Researcher: The target is a PapB/FocB family fimbrial expression transcriptional regulator from Shewanella: MKTLVQGCESAQQIEILLKLTGISSDNIKNALRAYLVEGFPASRCYARYEVTQQHFSRALINLNHKAELLIQLVKLKEQHSEQMDAKVKAAFDAYMSHPFFKEGKEKS

The starting binder is a nanobody, numbered sequentially rather than by an antibody scheme: QVQLVESGGGLVQAGGSLRLSCAASGFTFRIYKMAWYRQAPGKEREWVAAINVIDGDLKYADSVKGRFTISRDNAKNTVYLQMNSLKPEDTAVYYCYVFSYEEYWGQGTQVTVSA

The predicted pose of the binder on its target:
């Protein structure tokens, strides 16, 4: 699944993803930064940093896979948070409907 | 159901302009990224322009910089690509891409630029 978009990624996010991949080559990392953060054409990125197209492509696939997994984790956490918010609202609504709280508007 | 509906393609002479639209509907989760890609016959799909929806950053491929403008209408949940000073090499099927935890692609709209 295409998760990373050329020129559309934040530098801070890319640094985290690079750590997750374990990529050690500074040339590969710089090529990926130039492509994903700055938006330079791929051919310029791998030529400028003296990496092969094959190594660049494999590194990009690896980085995108880590991004995909991270996004799925974020989605699961967001779904859990929404379920908890719904439970909290339902509990609050039930509490506010308790006869004790309604007594002030009705005959007491 | 998520839907991406592209429009605005067509035939235009070199130097002309077109405005592509992509209306996005049915998204349950926040949209994070919106982009345009294009694919000419016999070539790989290539990135054209993108919006990072979270920070508003806009980026363009070198081949279109200064000629194309990507924009978004939050109220209509629509992304646009204004294409000016069109060249024959801009001829391609243009695809809308939206990312909201998953990738979503439009069906594509044909742009043909005659010499």

How does it sit?

Modeller: All structures and shifts in binding here are computed, not measured. The binder's CDR3 covers the target's N-terminal loop and its helix around I71. Binder K33 pairs with target E9, CDR2 meets target G7 and C8, and framework W47 and D62 reach target G39 and R44 respectively.

Researcher: The first step changes the binder by F29N+Y101F. F29 rests on target K75 and Q79; Y101 touches target I71 and K75 and hydrogen-bonds to Q72 and E78. What happens?

Modeller: Computed binding goes down, so the start remains the running best. No reliable pose emerges, leaving the cause unclear.

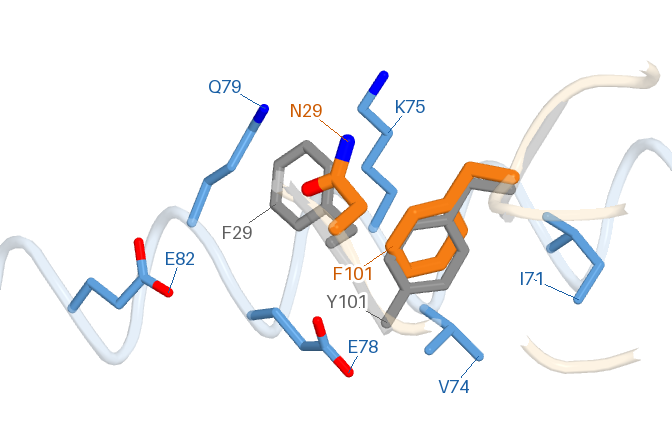
F29N+Y101F near target K75, E78 and Q79, with old side chains gray, new ones orange and target residues blue. In every panel, a dashed line is a polar contact in that particular model; the discussion ignores those that don't recur across predictions.

Researcher: And F99H+E103L? F99 lies against target T3 and I71; E103 touches target M1 and hydrogen-bonds to K2's backbone.

Modeller: That is expected to hurt. The placement is uncertain, but polar histidine may suit that patch less than phenylalanine.

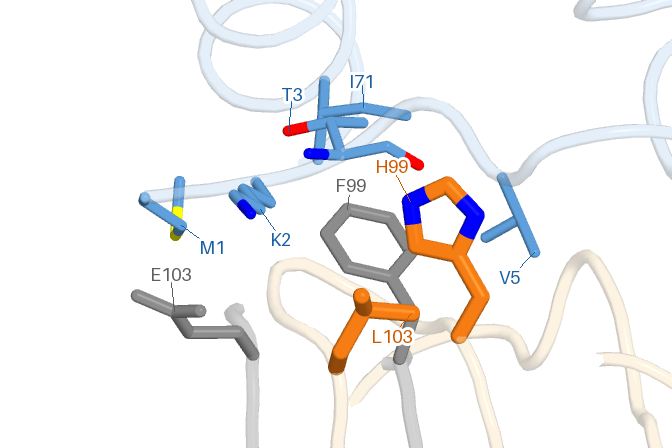
F99H+E103L beside target M1, K2, T3 and I71.

Researcher: What about I51L+E103Y? I51, in CDR2, only grazes target C8, while E103 holds the target's N-terminus.

Modeller: It is predicted to be deleterious, with no dependable pose. Perhaps glutamate's charge suits the positive surroundings of target K2.

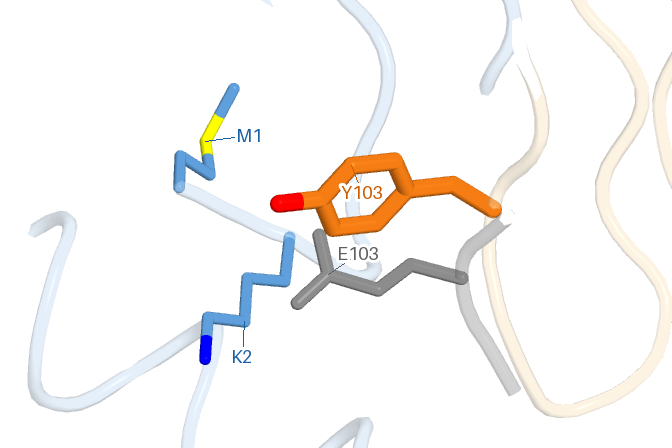
E103Y beside target M1 and K2.

Researcher: F99E+Y101W replaces both CDR3 rings touching target I71.

Modeller: Computed binding falls sharply. The new contacts are unresolved; burying a charge beside that isoleucine could be costly, as could tryptophan's bulk.

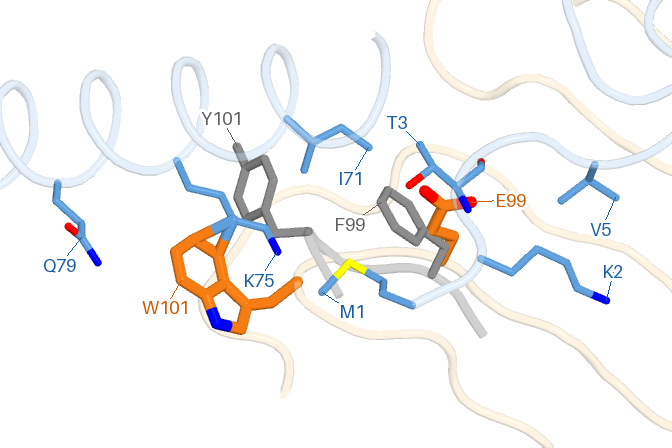
F99E+Y101W near target T3, I71 and K75.

Researcher: How does F29N+A50Y+E103F fare? The old residues meet the target's helix, C8 and N-terminus, respectively.

Modeller: It is expected to hurt. With three changes and no trustworthy geometry, I cannot assign a cause.

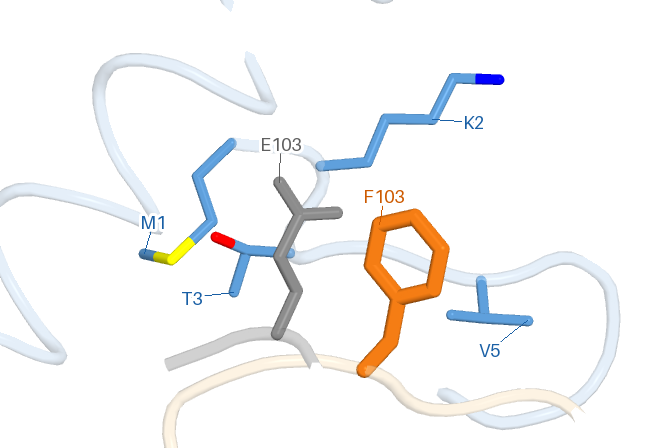
E103F near target M1, K2 and T3.

Researcher: Consider K33I+Y97I. Besides its salt bridge, K33 touches target V5 and C8 and bonds to T3's backbone. Y97 lies on target K2 and V5, bonding to K2's backbone.

Modeller: Computed binding drops. The pose is doubtful, but isoleucine side chains cannot hydrogen-bond, which may loosen the hold on this loop.

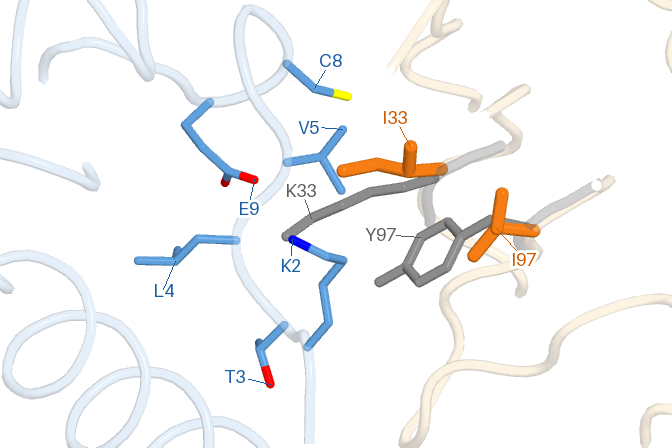
K33I+Y97I laid onto the earlier pose, near target K2, T3, V5 and E9.

Researcher: K33T+E102T changes that lysine again, along with a CDR3 glutamate resting on target M1.

Modeller: This is predicted to be strongly deleterious. No clear arrangement emerges, though threonine is probably too short to reach target E9.

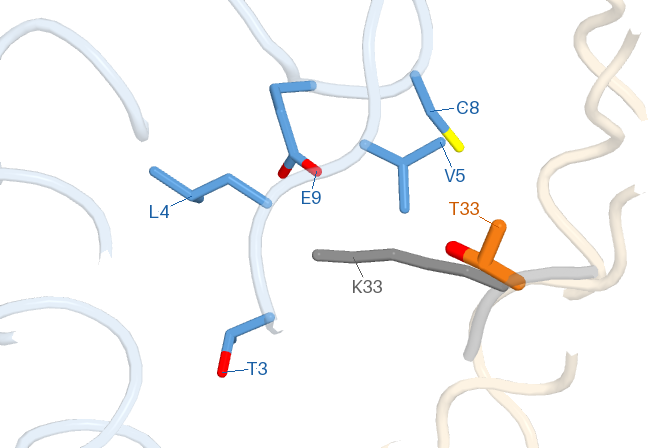
K33T laid onto the earlier pose, near target T3 and E9.

Researcher: What of Y32L+D57S? Y32, in CDR1, brushes target E78; D57, in CDR2, has no lasting contact.

Modeller: Computed binding goes down and the pose is unsettled. Such marginal contacts do not explain it.

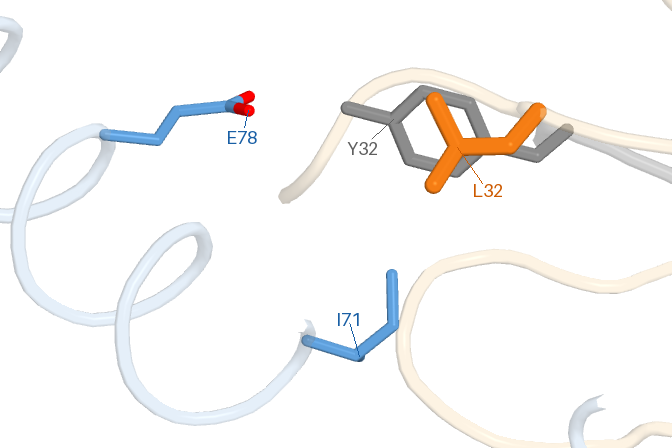
Y32L beside target I71 and E78.

Researcher: Next is K59S+Y101F. K59, in CDR2, touches target G7 and bonds to V37's backbone; Y101 lies along the helix, bonding to target E78.

Modeller: The pair is predicted to be beneficial and becomes the running best. S59 hydrogen-bonds to target G7's backbone, while F101 sits against target I71, V74 and K75 without the E78 bond. Serine may fit the nearby loop and phenylalanine the helix's nonpolar surface, but neither effect is isolated.

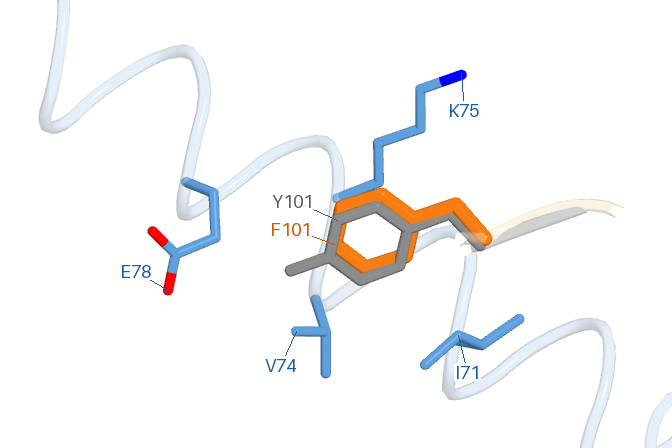
Y101F beside target I71, V74, K75 and E78.

Researcher: From there, A50L+I51N+F99M? A50 contacts target C8, I51 skims it, and F99 covers target T3 and I71.

Modeller: That is expected to hurt badly. Lacking a firm pose, I can only suggest crowding at position 50 or loss of the flat ring at 99.

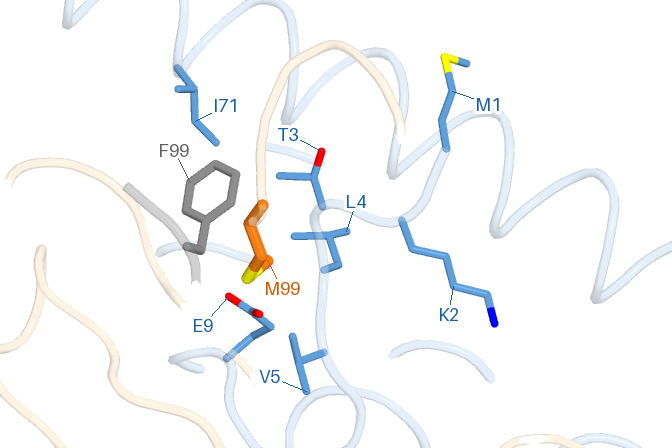
F99M near target M1, T3 and I71.

Researcher: F101Y+E103H restores a hydroxyl to the ring on target I71, V74 and K75, and replaces the glutamate on target M1.

Modeller: Computed binding goes down steeply, and the placement is unreliable. The start accommodates Y101, so I suspect histidine, without proof.

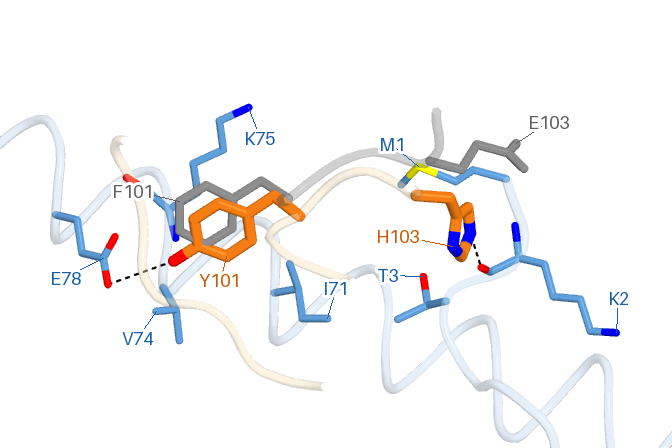
F101Y+E103H near target M1, K2, I71 and E78.

Researcher: And Y97W+F101V, enlarging the ring on target K2 and V5 while removing the one against the helix?

Modeller: The prediction is strongly deleterious, with contacts undetermined. Tryptophan may not reproduce tyrosine's hydrogen bond, and valine probably covers less helix.

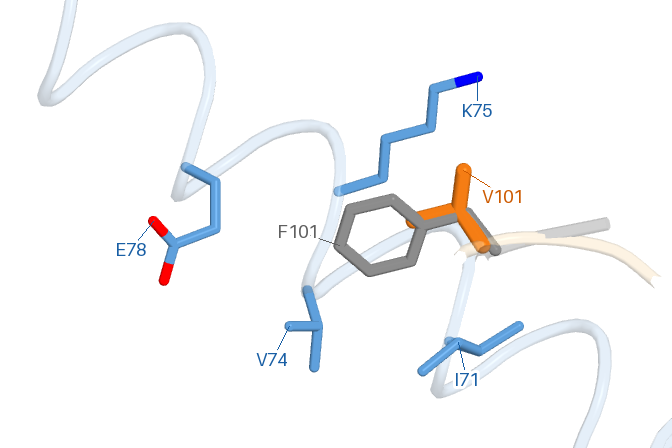
F101V laid onto the earlier pose, beside target I71, V74 and K75.

Researcher: What does A50Y+Y97A do to the alanine on target C8 and the tyrosine on target K2 and V5?

Modeller: It is expected to hurt greatly. The structure is uncertain, but it could overfill one site while hollowing out the other.

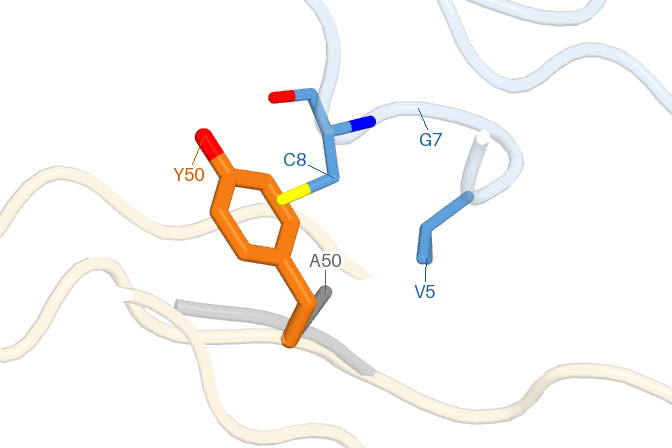
A50Y laid onto the earlier pose, near target V5, G7 and C8.

Researcher: Take F29N+I54E. F29 now leans on target K75; I54, in CDR2, has no consistent partner.

Modeller: Computed binding rises substantially, making this the running best. N29 only brushes target K75, and E54 target Q13. Elsewhere, binder Y32 gains contact with target I71 and binder E103 bonds to target K2's backbone, while binder E102 loses a salt bridge to target K75. The interface may resettle favorably, though F29N also appears in two losing steps and cannot be credited alone.

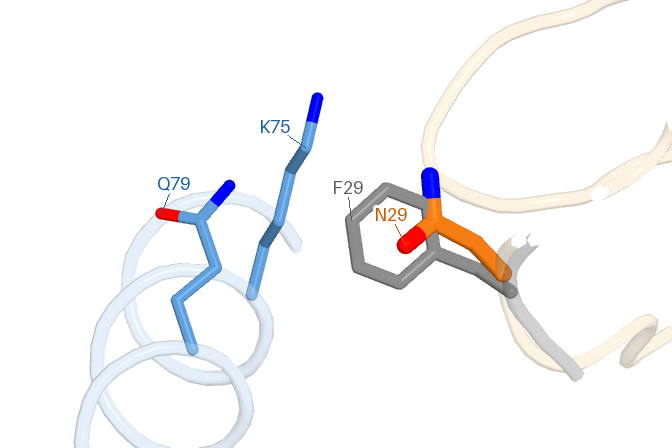
F29N beside target K75 and Q79.

Researcher: Then Y97F+F101N+E103D? Y97 and E103 both bond to target K2's backbone, and F101 covers target I71, V74 and K75.

Modeller: Computed binding plunges, leaving no convincing pose. Removing the hydroxyl, shortening the acid and putting an amide against the helix might each contribute.

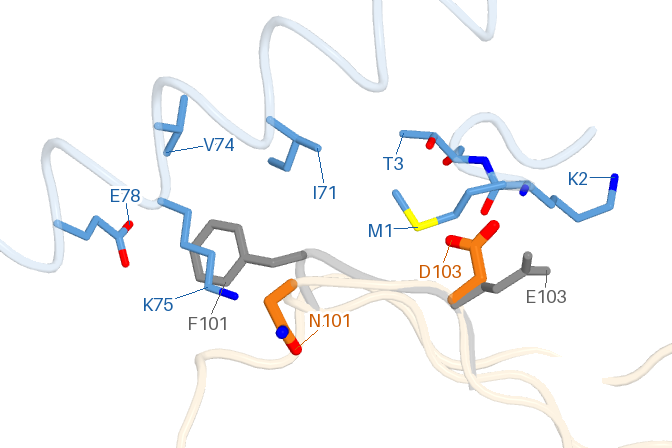
F101N+E103D laid onto the earlier pose, near target M1, K2, I71 and K75.

Researcher: How about Y32L+D57S+L58I? Y32 now touches target I71 and bonds to E78; the two CDR2 residues make no persistent contact.

Modeller: This is expected to help, and all three carry forward. L32 keeps the contact with target I71, S57 and I58 remain unengaged, and binder F101 loses target V74. Leucine plausibly suits a nonpolar neighbor, but contacts hardly explain the gain. Since Y32L+D57S loses on the starting design, L58I or the intervening changes seem to matter.

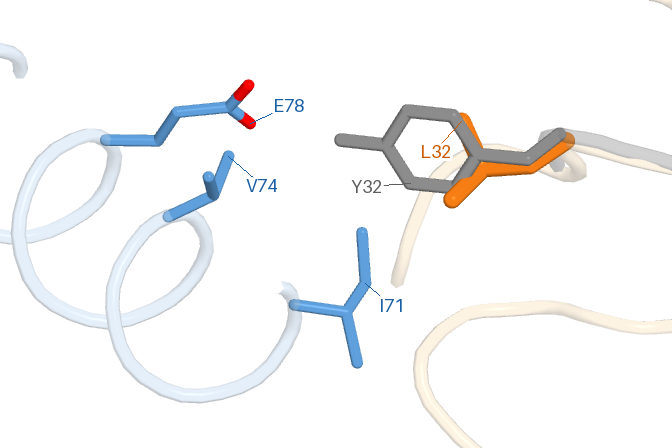
Y32L near target I71, V74 and E78.

Researcher: K33W+I51W replaces the lysine paired with target E9 and the isoleucine grazing target C8.

Modeller: It is predicted to be severely deleterious. The geometry is unclear, but losing the salt bridge would fit all three replacements of K33.

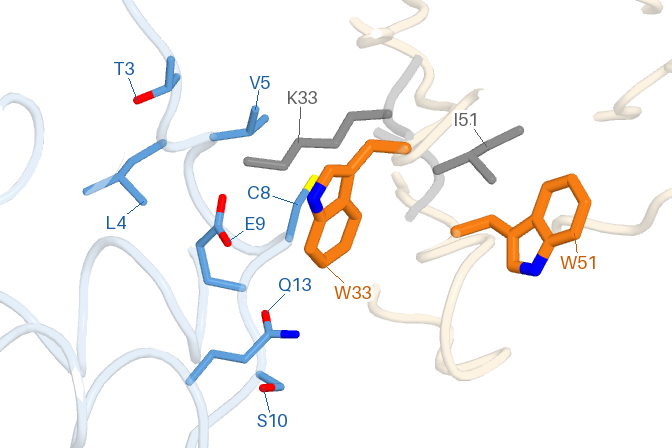
K33W+I51W near target T3, V5, C8 and E9.

Researcher: N29F+S59K+F101Y restores three starting residues. N29 skims target K75, S59 bonds to target G7, and F101 rests on the helix.

Modeller: Computed binding goes down. F29 regains target K75 and Q79, K59 bonds to target V37 instead of G7, and Y101 adds target V74 and E78. The extra contacts do not explain the decline; perhaps they fail to repay the cost of stripping water from polar groups.

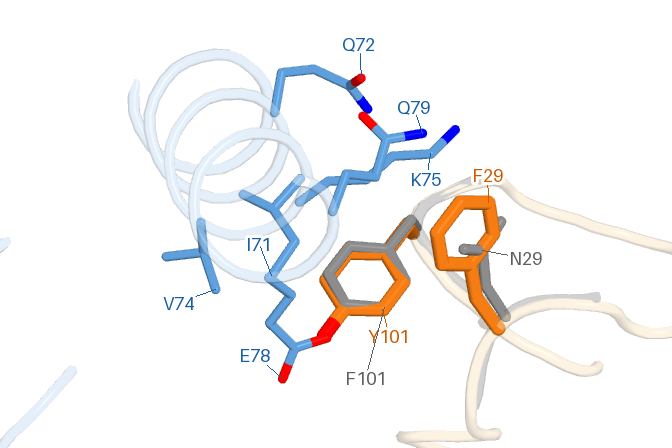
N29F+F101Y near target I71, K75, E78 and Q79.

Researcher: And L32K+S59G+Y97M? These residues hold target I71, G7 and K2, respectively.

Modeller: That is expected to hurt considerably. No pose is dependable, but it introduces charge by a nonpolar contact and removes two hydrogen-bonding hydroxyls, any of which could matter.

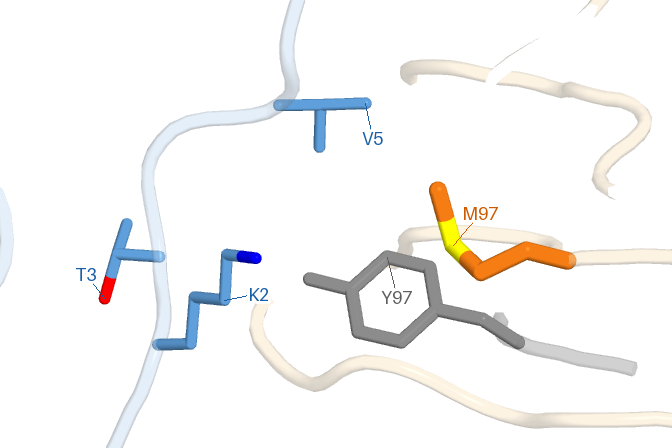
Y97M beside target K2, T3 and V5.

Researcher: Which design comes out best overall?

Modeller: The one carrying F29N+Y32L+I54E+D57S+L58I+K59S+Y101F. Its predicted binding is far above the start's, and its confidently modelled interface includes a salt bridge from binder R30 to target E78. Its sequence is: QVQLVESGGGLVQAGGSLRLSCAASGFTNRILKMAWYRQAPGKEREWVAAINVEDGSISYADSVKGRFTISRDNAKNTVYLQMNSLKPEDTAVYYCYVFSFEEYWGQGTQVTVSA

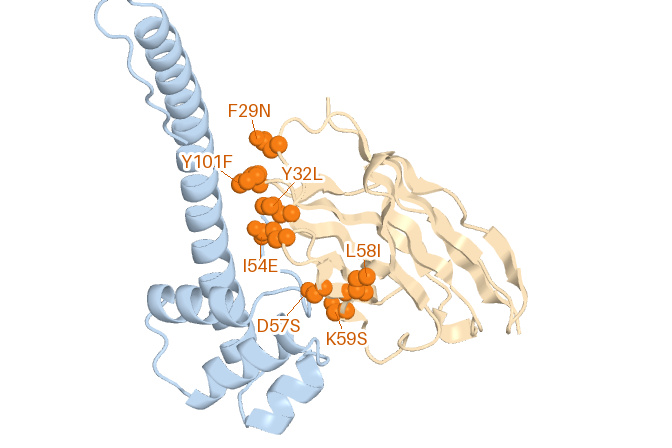
The final complex, target pale blue and binder pale orange, with side chains differing from the start as orange spheres.

Researcher: So what does this target want from a binder?

Modeller: The predictions favor hydrogen bonds to the backbone of its N-terminal loop, from binder K33, N52, S59, Y97 and E103, with framework Y37, W47 and W105 lying alongside. They keep the charges of K33 and D62 opposite target E9 and R44, and favor nonpolar L32, F99 and F101 around target I71. N29 and E54 are favored together at the edge.

They argue against enlarging binder A50, replacing K33, Y97, F99 or E103, or removing the ring at 101. Every step combines changes, so these preferences are inferences, and the same change can fare differently as its surroundings change.